Interviewer: How does the starting minibinder sit on its target, the bacterial CRISPR type III-B protein Cmr5?

Target: MSPESRKAVARKAAIRRWTRVRFGAAGFGVLRLPGGEAIDAGLAALAGGEETIESLLVSLAAPRLKREGVPIPRELFPNANSRLYRLLGRTSGDMAHARYLAWLRQATSFADACASARLTRGKNA

Starting design: SYEEKIKEIKKLKKKVEELKKEVEKLEKKYAKAGSDKHKIAMQIMDLMNKINRIELAINKIEEEMQ

Folding the sequences together gives this model.
């Protein structure tokens, strides 16, 4: 295993550990939060330095996600909105606009669900 | 001052909520739109970029308060 692969594995493990401590589960998809699987995939892709729909989604929503307690890596993809739109245009053609909006909705729903879950946990603590 | 930073954060959060409401309106228009879907999607993208910049500003102010 290369040094870069070893670093990516370590970053993925750190994200999972942080999520377990903060939210009580190994990933957001396990918590059944709306959009949680997409955020899990995006964080894993960011940890590996891979530009994907999900890693661009996390990059463009990073300020809000960070405020909700999501362990956001320091290095993000710049111009993520434009990159995501361009990626979807290459893979979806005429559906690019609809797919872009659907992805934004997933990130927004996830962030809102995180905020709600935090209020419930704070109330019970 | 600390009080000024709290006031600014409240102002920025209120602006974010107003922009989120505008996005909701545009999403409803998008669902009903025919040939205008492209324009509406671009408007939503622009609003999301603006929200993102405001969220970044809030985070920076909160970091300065710690």
């Amino acid at each position: 295993m290369s040094p870069e692969s070893r670093k990516a594995v370590a970053r993925k493990a750190a994200i999972r550990r942080w999520t377990r401590v903060r939210f009580g589960a190994a990933g957001f998809g396990v918590l059944r939060l709306p959009g949680g699987e997409a955020i899990d995939a995006g964080l894993a892709a960011l940890a590996g330095g891979e530009e994907t729909i999900e890693s661009l989604l996390v990059s463009l929503a990073a300020p809000r996600l960070k405020r909700e307690g999501v362990p956001i890596p320091r290095e993000l993809f710049p111009n993520a909105n434009s990159r995501l739109y361009r990626l979807l245009g290459r893979t979806s053609g005429d559906m690019a606009h609809a797919r872009y909006l659907a992805w934004l909705r997933q990130a927004t729903s996830f962030a809102d669900a995180c905020a709600s879950a935090r209020l419930t946990r704070g109330k019970n603590a | 001052s600390y009080e000024e930073k709290i006031k600014e954060i409240k102002k920025l959060k209120k602006k974010v909520e107003e922009l989120k409401k505008e996005v909701e309106k545009l999403e409803k228009k998008y669902a009903k739109a025919g040939s205008d879907k492209h324009k509406i999607a671009m408007q939503i993208m622009d609003l999301m970029n603006k929200i993102n910049r405001i969220e970044l500003a809030i985070n920076k102010i909160e970091e300065e308060m710690q």

Designer: Its second helix supplies most contacts, running from target H97 and Y85 to P63 and R67. Its first helix adds salt bridges to target R105 and D112. All structures and binding effects here are computed rather than measured.

Interviewer: Binder I58, in the second helix, grazes target R67. What is the expected effect of I58D?

Designer: It is expected to diminish binding. No reliable pose emerges, so there is no evidence that aspartate pairs with the arginine.

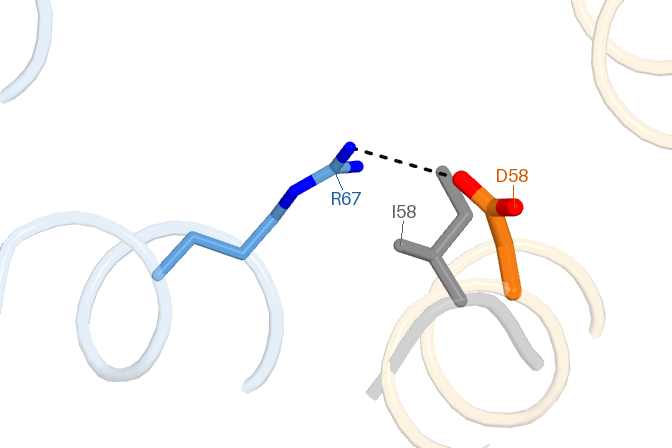
I58D beside target R67, with the old side chain gray, the new one orange and target residues blue. In every panel, a dashed line is a polar contact in that particular model; some don't hold up in repeat predictions, and the text doesn't count them.

Interviewer: Will I58V, at that same light contact, engage the target more strongly?

Designer: No, less strongly in the prediction, again without a dependable pose. Both replacements are smaller, so isoleucine's bulk may matter.

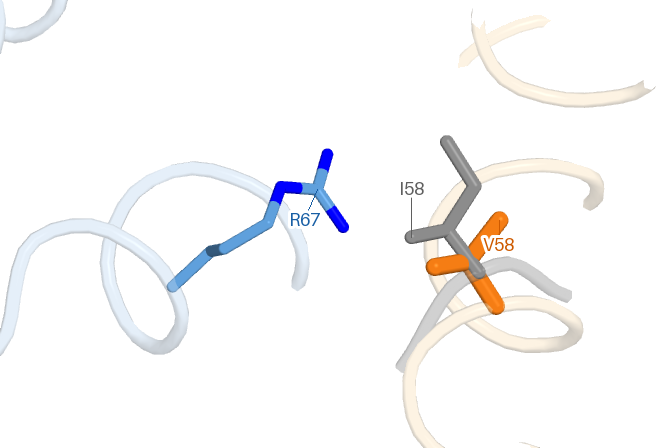
I58V beside target R67.

Interviewer: Binder N52, in the second helix, hydrogen-bonds to target L60's backbone and rests against P63. Does N52D make it stick better?

Designer: No, predicted binding is worse, and placement is uncertain. Aspartate lacks the amide donor that the backbone bond probably needs.

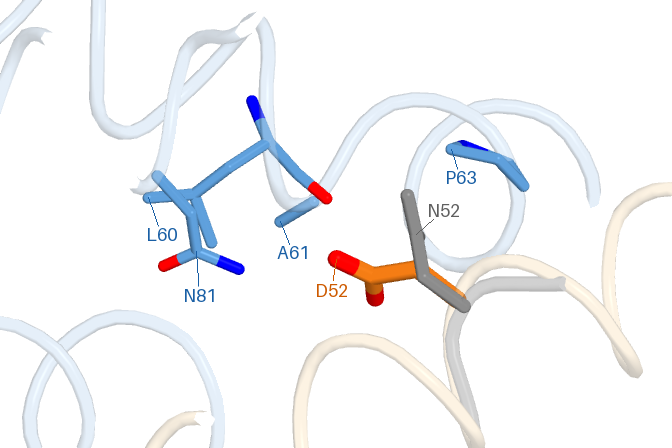
N52D laid onto the parent's pose, with target L60, A61, P63 and N81.

Interviewer: In that helix, I40 has no steady contact, while M45 lies against target N81, Y85 and Y100. Judge I40L+M45L: does binding drop?

Designer: Yes, it is predicted to drop, with no trustworthy pose. Leucine may fit that patch less well than flexible methionine, but neither substitution is isolated.

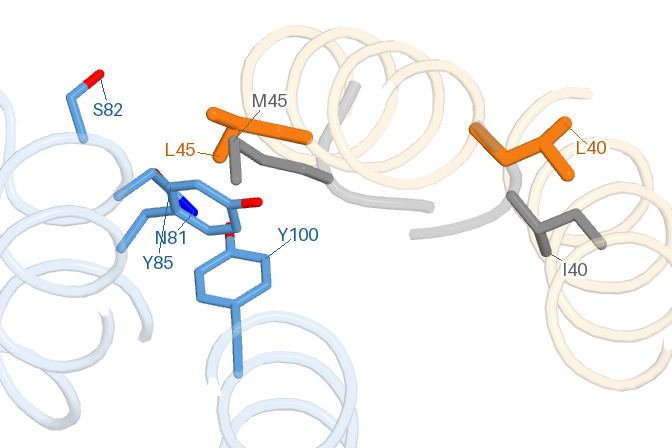
I40L+M45L with target N81, S82, Y85 and Y100.

Interviewer: Further along, binder L56 touches target P63. What should L56E do?

Designer: It is expected to have about no effect, so the parent sequence stays. Glutamate still touches P63, perhaps through its carbon stem, although binder N52 loses its backbone bond.

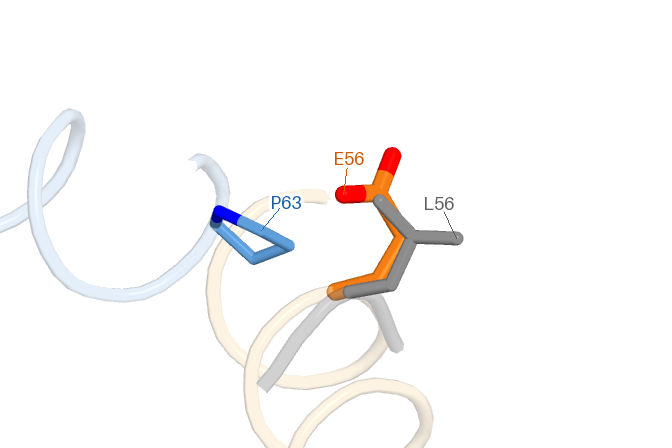
L56E beside target P63.

Interviewer: Binder E27, in the first helix, forms a salt bridge with target R105. Will E27D engage more strongly?

Designer: Yes, far more strongly by prediction, and this mutant becomes the parent sequence. D27 keeps the bridge, hydrogen-bonds to target H97 and touches L101. Binder E24, A41 and M48 gain contacts with target R105, Y85 and L104 respectively, while binder Y30 leaves target A98 and L101. The shorter acid may let the helices settle better.

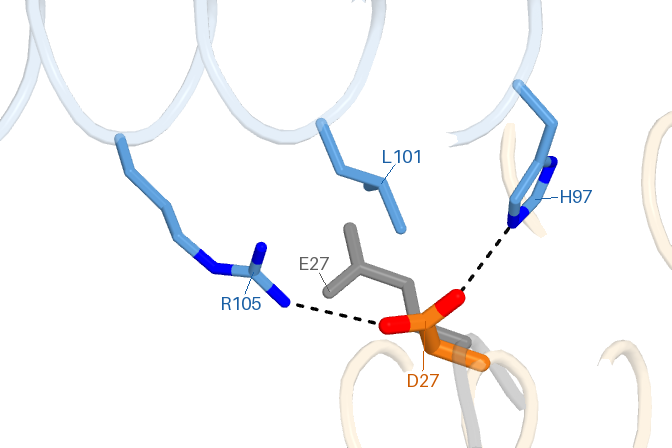
E27D with target H97, L101 and R105, the old binder laid onto the new pose.

Interviewer: With D27 holding target H97, L101 and R105, does D27M stick better?

Designer: No, modelled binding is far worse. Of those partners, methionine keeps only L101. Binder Y30 regains its earlier contacts, but these apparently cannot replace the carboxylate's polar bonds.

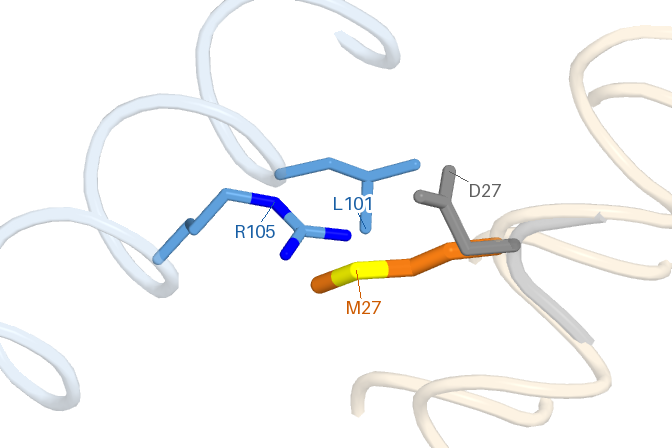
D27M with target L101 and R105, the old binder laid onto the new pose.

Interviewer: Binder N52 still meets target L60 and P63. Does binding drop with N52P?

Designer: Yes, predicted binding drops sharply, leaving no convincing pose. Proline removes the side-chain amide and probably distorts the helix.

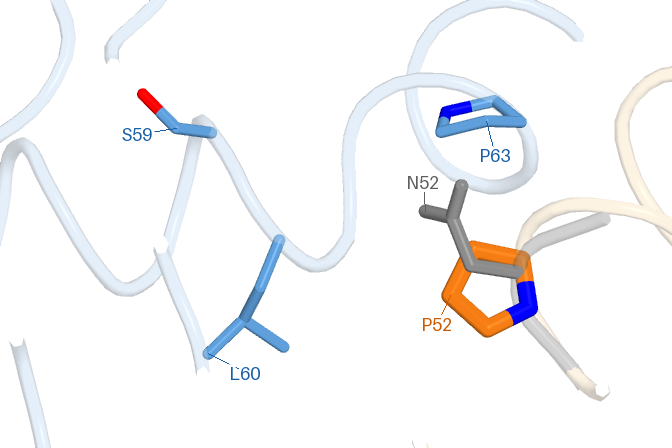
N52P laid onto the parent's pose, with target S59, L60 and P63.

Interviewer: In the binder's second helix, D46 has no regular partner and E62 leans on target R67. What is expected of D46E+E62A?

Designer: Enhanced predicted binding, and both substitutions enter the parent sequence. Neither new residue steadily touches the target, so contacts do not explain it. Both favor helices more than their predecessors, which might help.

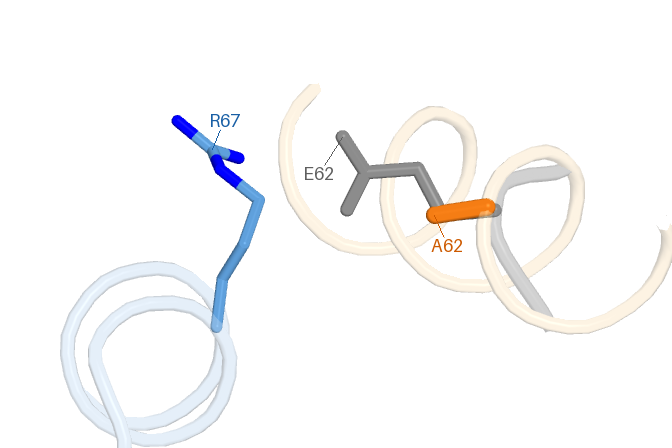
E62A beside target R67.

Interviewer: Binder E55, in the same helix, touches target R64 and salt-bridges to R67. Will E55F engage more strongly?

Designer: No, far less strongly in the prediction, with the pose unresolved. An aromatic ring probably suits these positive arginines poorly compared with an acid.

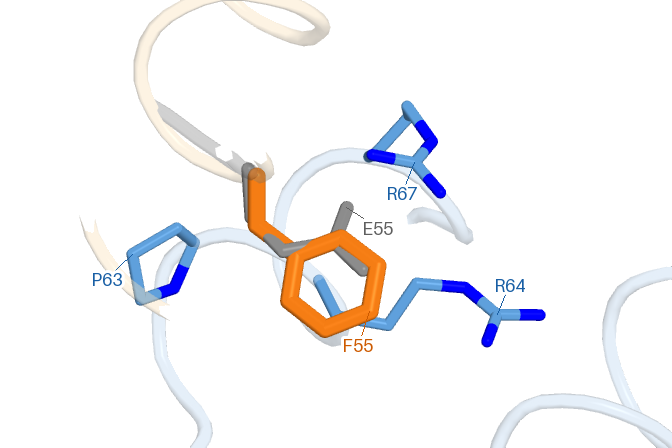
E55F laid onto the parent's pose, with target P63, R64 and R67.

Interviewer: Binder K13, in the first helix, sits near the likewise positive target R67. Does K13R improve sticking?

Designer: No, computed binding is much worse. The like charges remain neighbors, and that unchanged contact does not explain so large a loss.

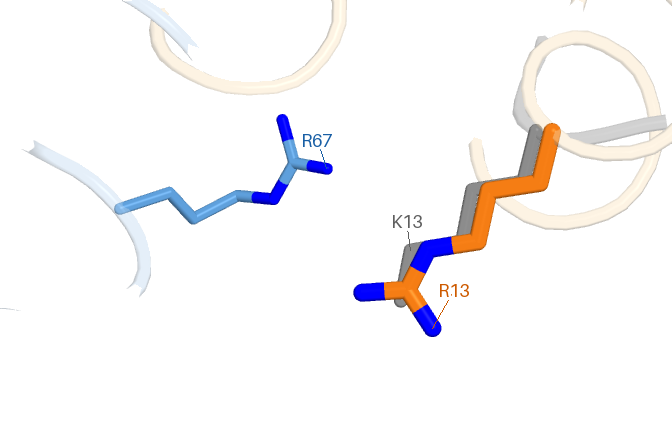
K13R near target R67.

Interviewer: Binder E24, also in the first helix, salt-bridges to target R105. Judge E24A: does binding drop?

Designer: Yes, it is predicted to drop. Alanine makes no lasting contact, and binder D27 also loses its bridge, suggesting that the acids hold R105 together.

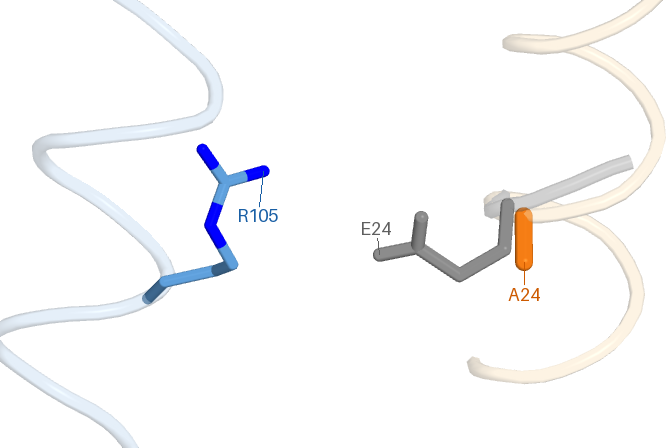
E24A near target R105.

Interviewer: Binder E24 pairs with target R105, and binder I58 now rests on target R67. What should E24L+I58M do?

Designer: It is expected to diminish binding greatly. Both bridges to R105 disappear, methionine only brushes R67, and binder K13 no longer sits near R67. The lost bridges plausibly contribute, but the substitutions' shares are unknown.

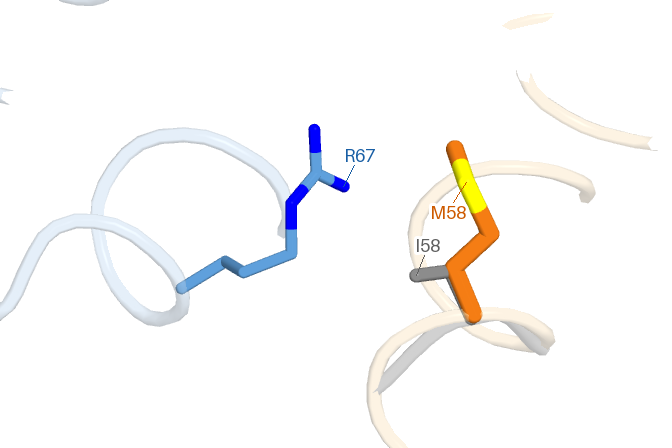
I58M beside target R67.

Interviewer: Binder Y30, in the first helix, now lies against target H97. Will Y30A engage more strongly?

Designer: No, far less strongly, as modelled. Alanine still touches H97, but binder D27 loses its hydrogen bond there and binder E24 its salt bridge. Despite new packing by binder A41 and I44, the ring may be needed to position this helix.

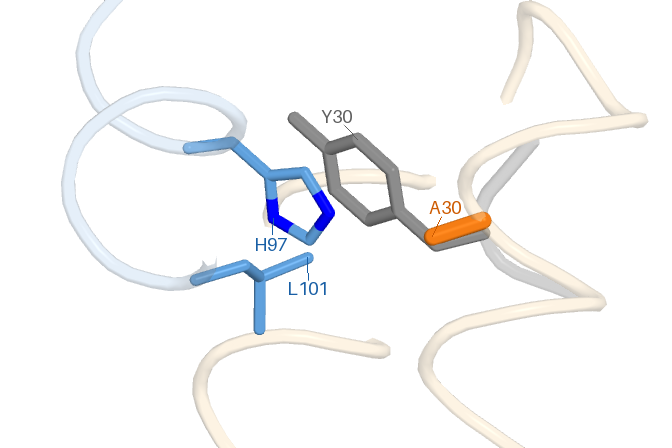
Y30A with target H97 and L101, the old binder laid onto the new pose.

Interviewer: Binder N52 and N59 hydrogen-bond from the second helix to the backbones of target L60 and P63. Does N52D+N59T stick better?

Designer: No, predicted binding is far worse, without a reliable placement. Removing both amides probably costs those bonds, though N59T's own effect is unknown.

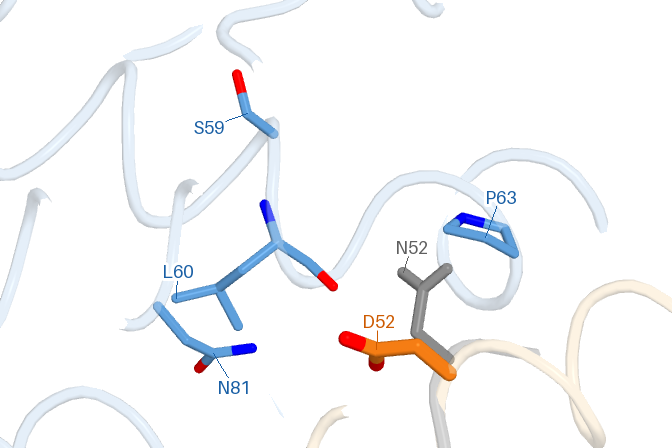
N52D laid onto the parent's pose, with target S59, L60, P63 and N81.

Interviewer: Binder M48, midway along the second helix, contacts target L104. Judge M48K: does binding drop?

Designer: No, predicted binding climbs, and this mutant becomes the parent sequence. Lysine lies along target N81 and hydrogen-bonds to Y100. The pose shifts: binder N49 gains packing against target N79 and hydrogen bonds to S82 and the N81 backbone. Binder K13 and K20 leave target R67 and R64. The new bonds and reduced repulsion may outweigh the accompanying loss of binder E24's bridge.

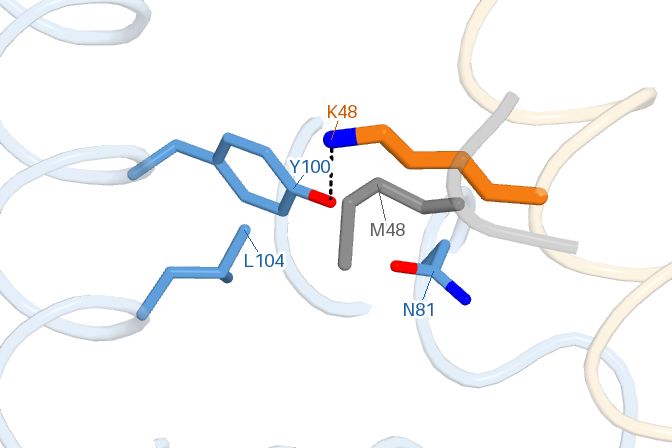
M48K with target N81, Y100 and L104.

Interviewer: Binder M45 nestles among target N81, S82, Y85 and Y100. What is the expected effect of M45I?

Designer: It is expected to diminish binding greatly. Isoleucine keeps those partners, but binder K48 trades its hydrogen bond for packing against target Y100 and L104. Branching near the backbone may disturb the local fit.

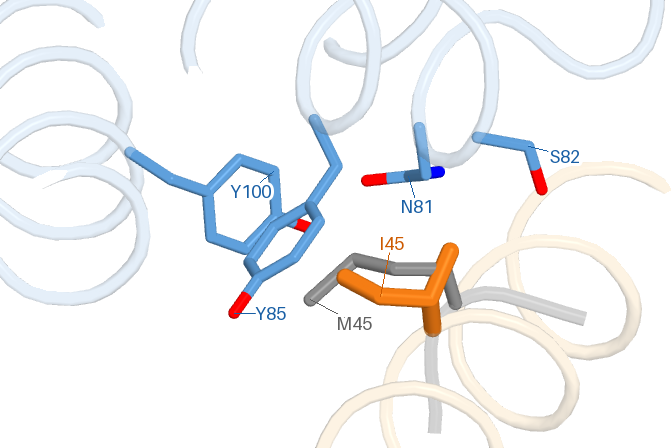
M45I with target N81, S82, Y85 and Y100.

Interviewer: Which design comes out best?

Designer: The one carrying E27D+D46E+M48K+E62A, predicted to bind far better than the start, with a confidently modelled interface.

Final design: SYEEKIKEIKKLKKKVEELKKEVEKLDKKYAKAGSDKHKIAMQIMELKNKINRIELAINKIAEEMQ

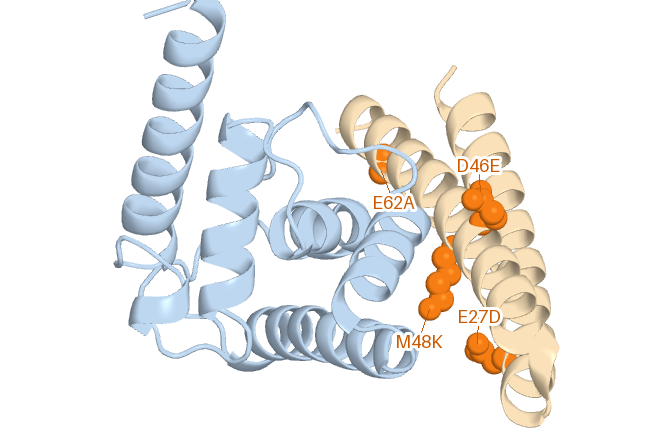
The final complex, with the target pale blue, the binder pale orange and side chains that differ from the start as orange spheres.

Interviewer: What does this target want from a binder?

Designer: The predictions favor an interface carried by the second helix. Binder A41, M42 and unbranched M45 cover the patch around target Y85. Beside them, binder E46, K48, N49 and R53 offer hydrogen bonds to target N79, N81, S82 and Y100. Amides at binder 52 and 59 bond to the target backbone around P63, while binder 56 tolerates leucine or glutamate in the starting design.

They also favor tyrosine at binder 30, a short acid at 27, and glutamates at 24 and 55, although those acids' salt bridges are absent from the final pose. They disfavor aspartate or proline at binder 52, isoleucine at 45, smaller residues at 58, arginine at 13, and hydrophobic replacements for the acids at 24, 27 and 55.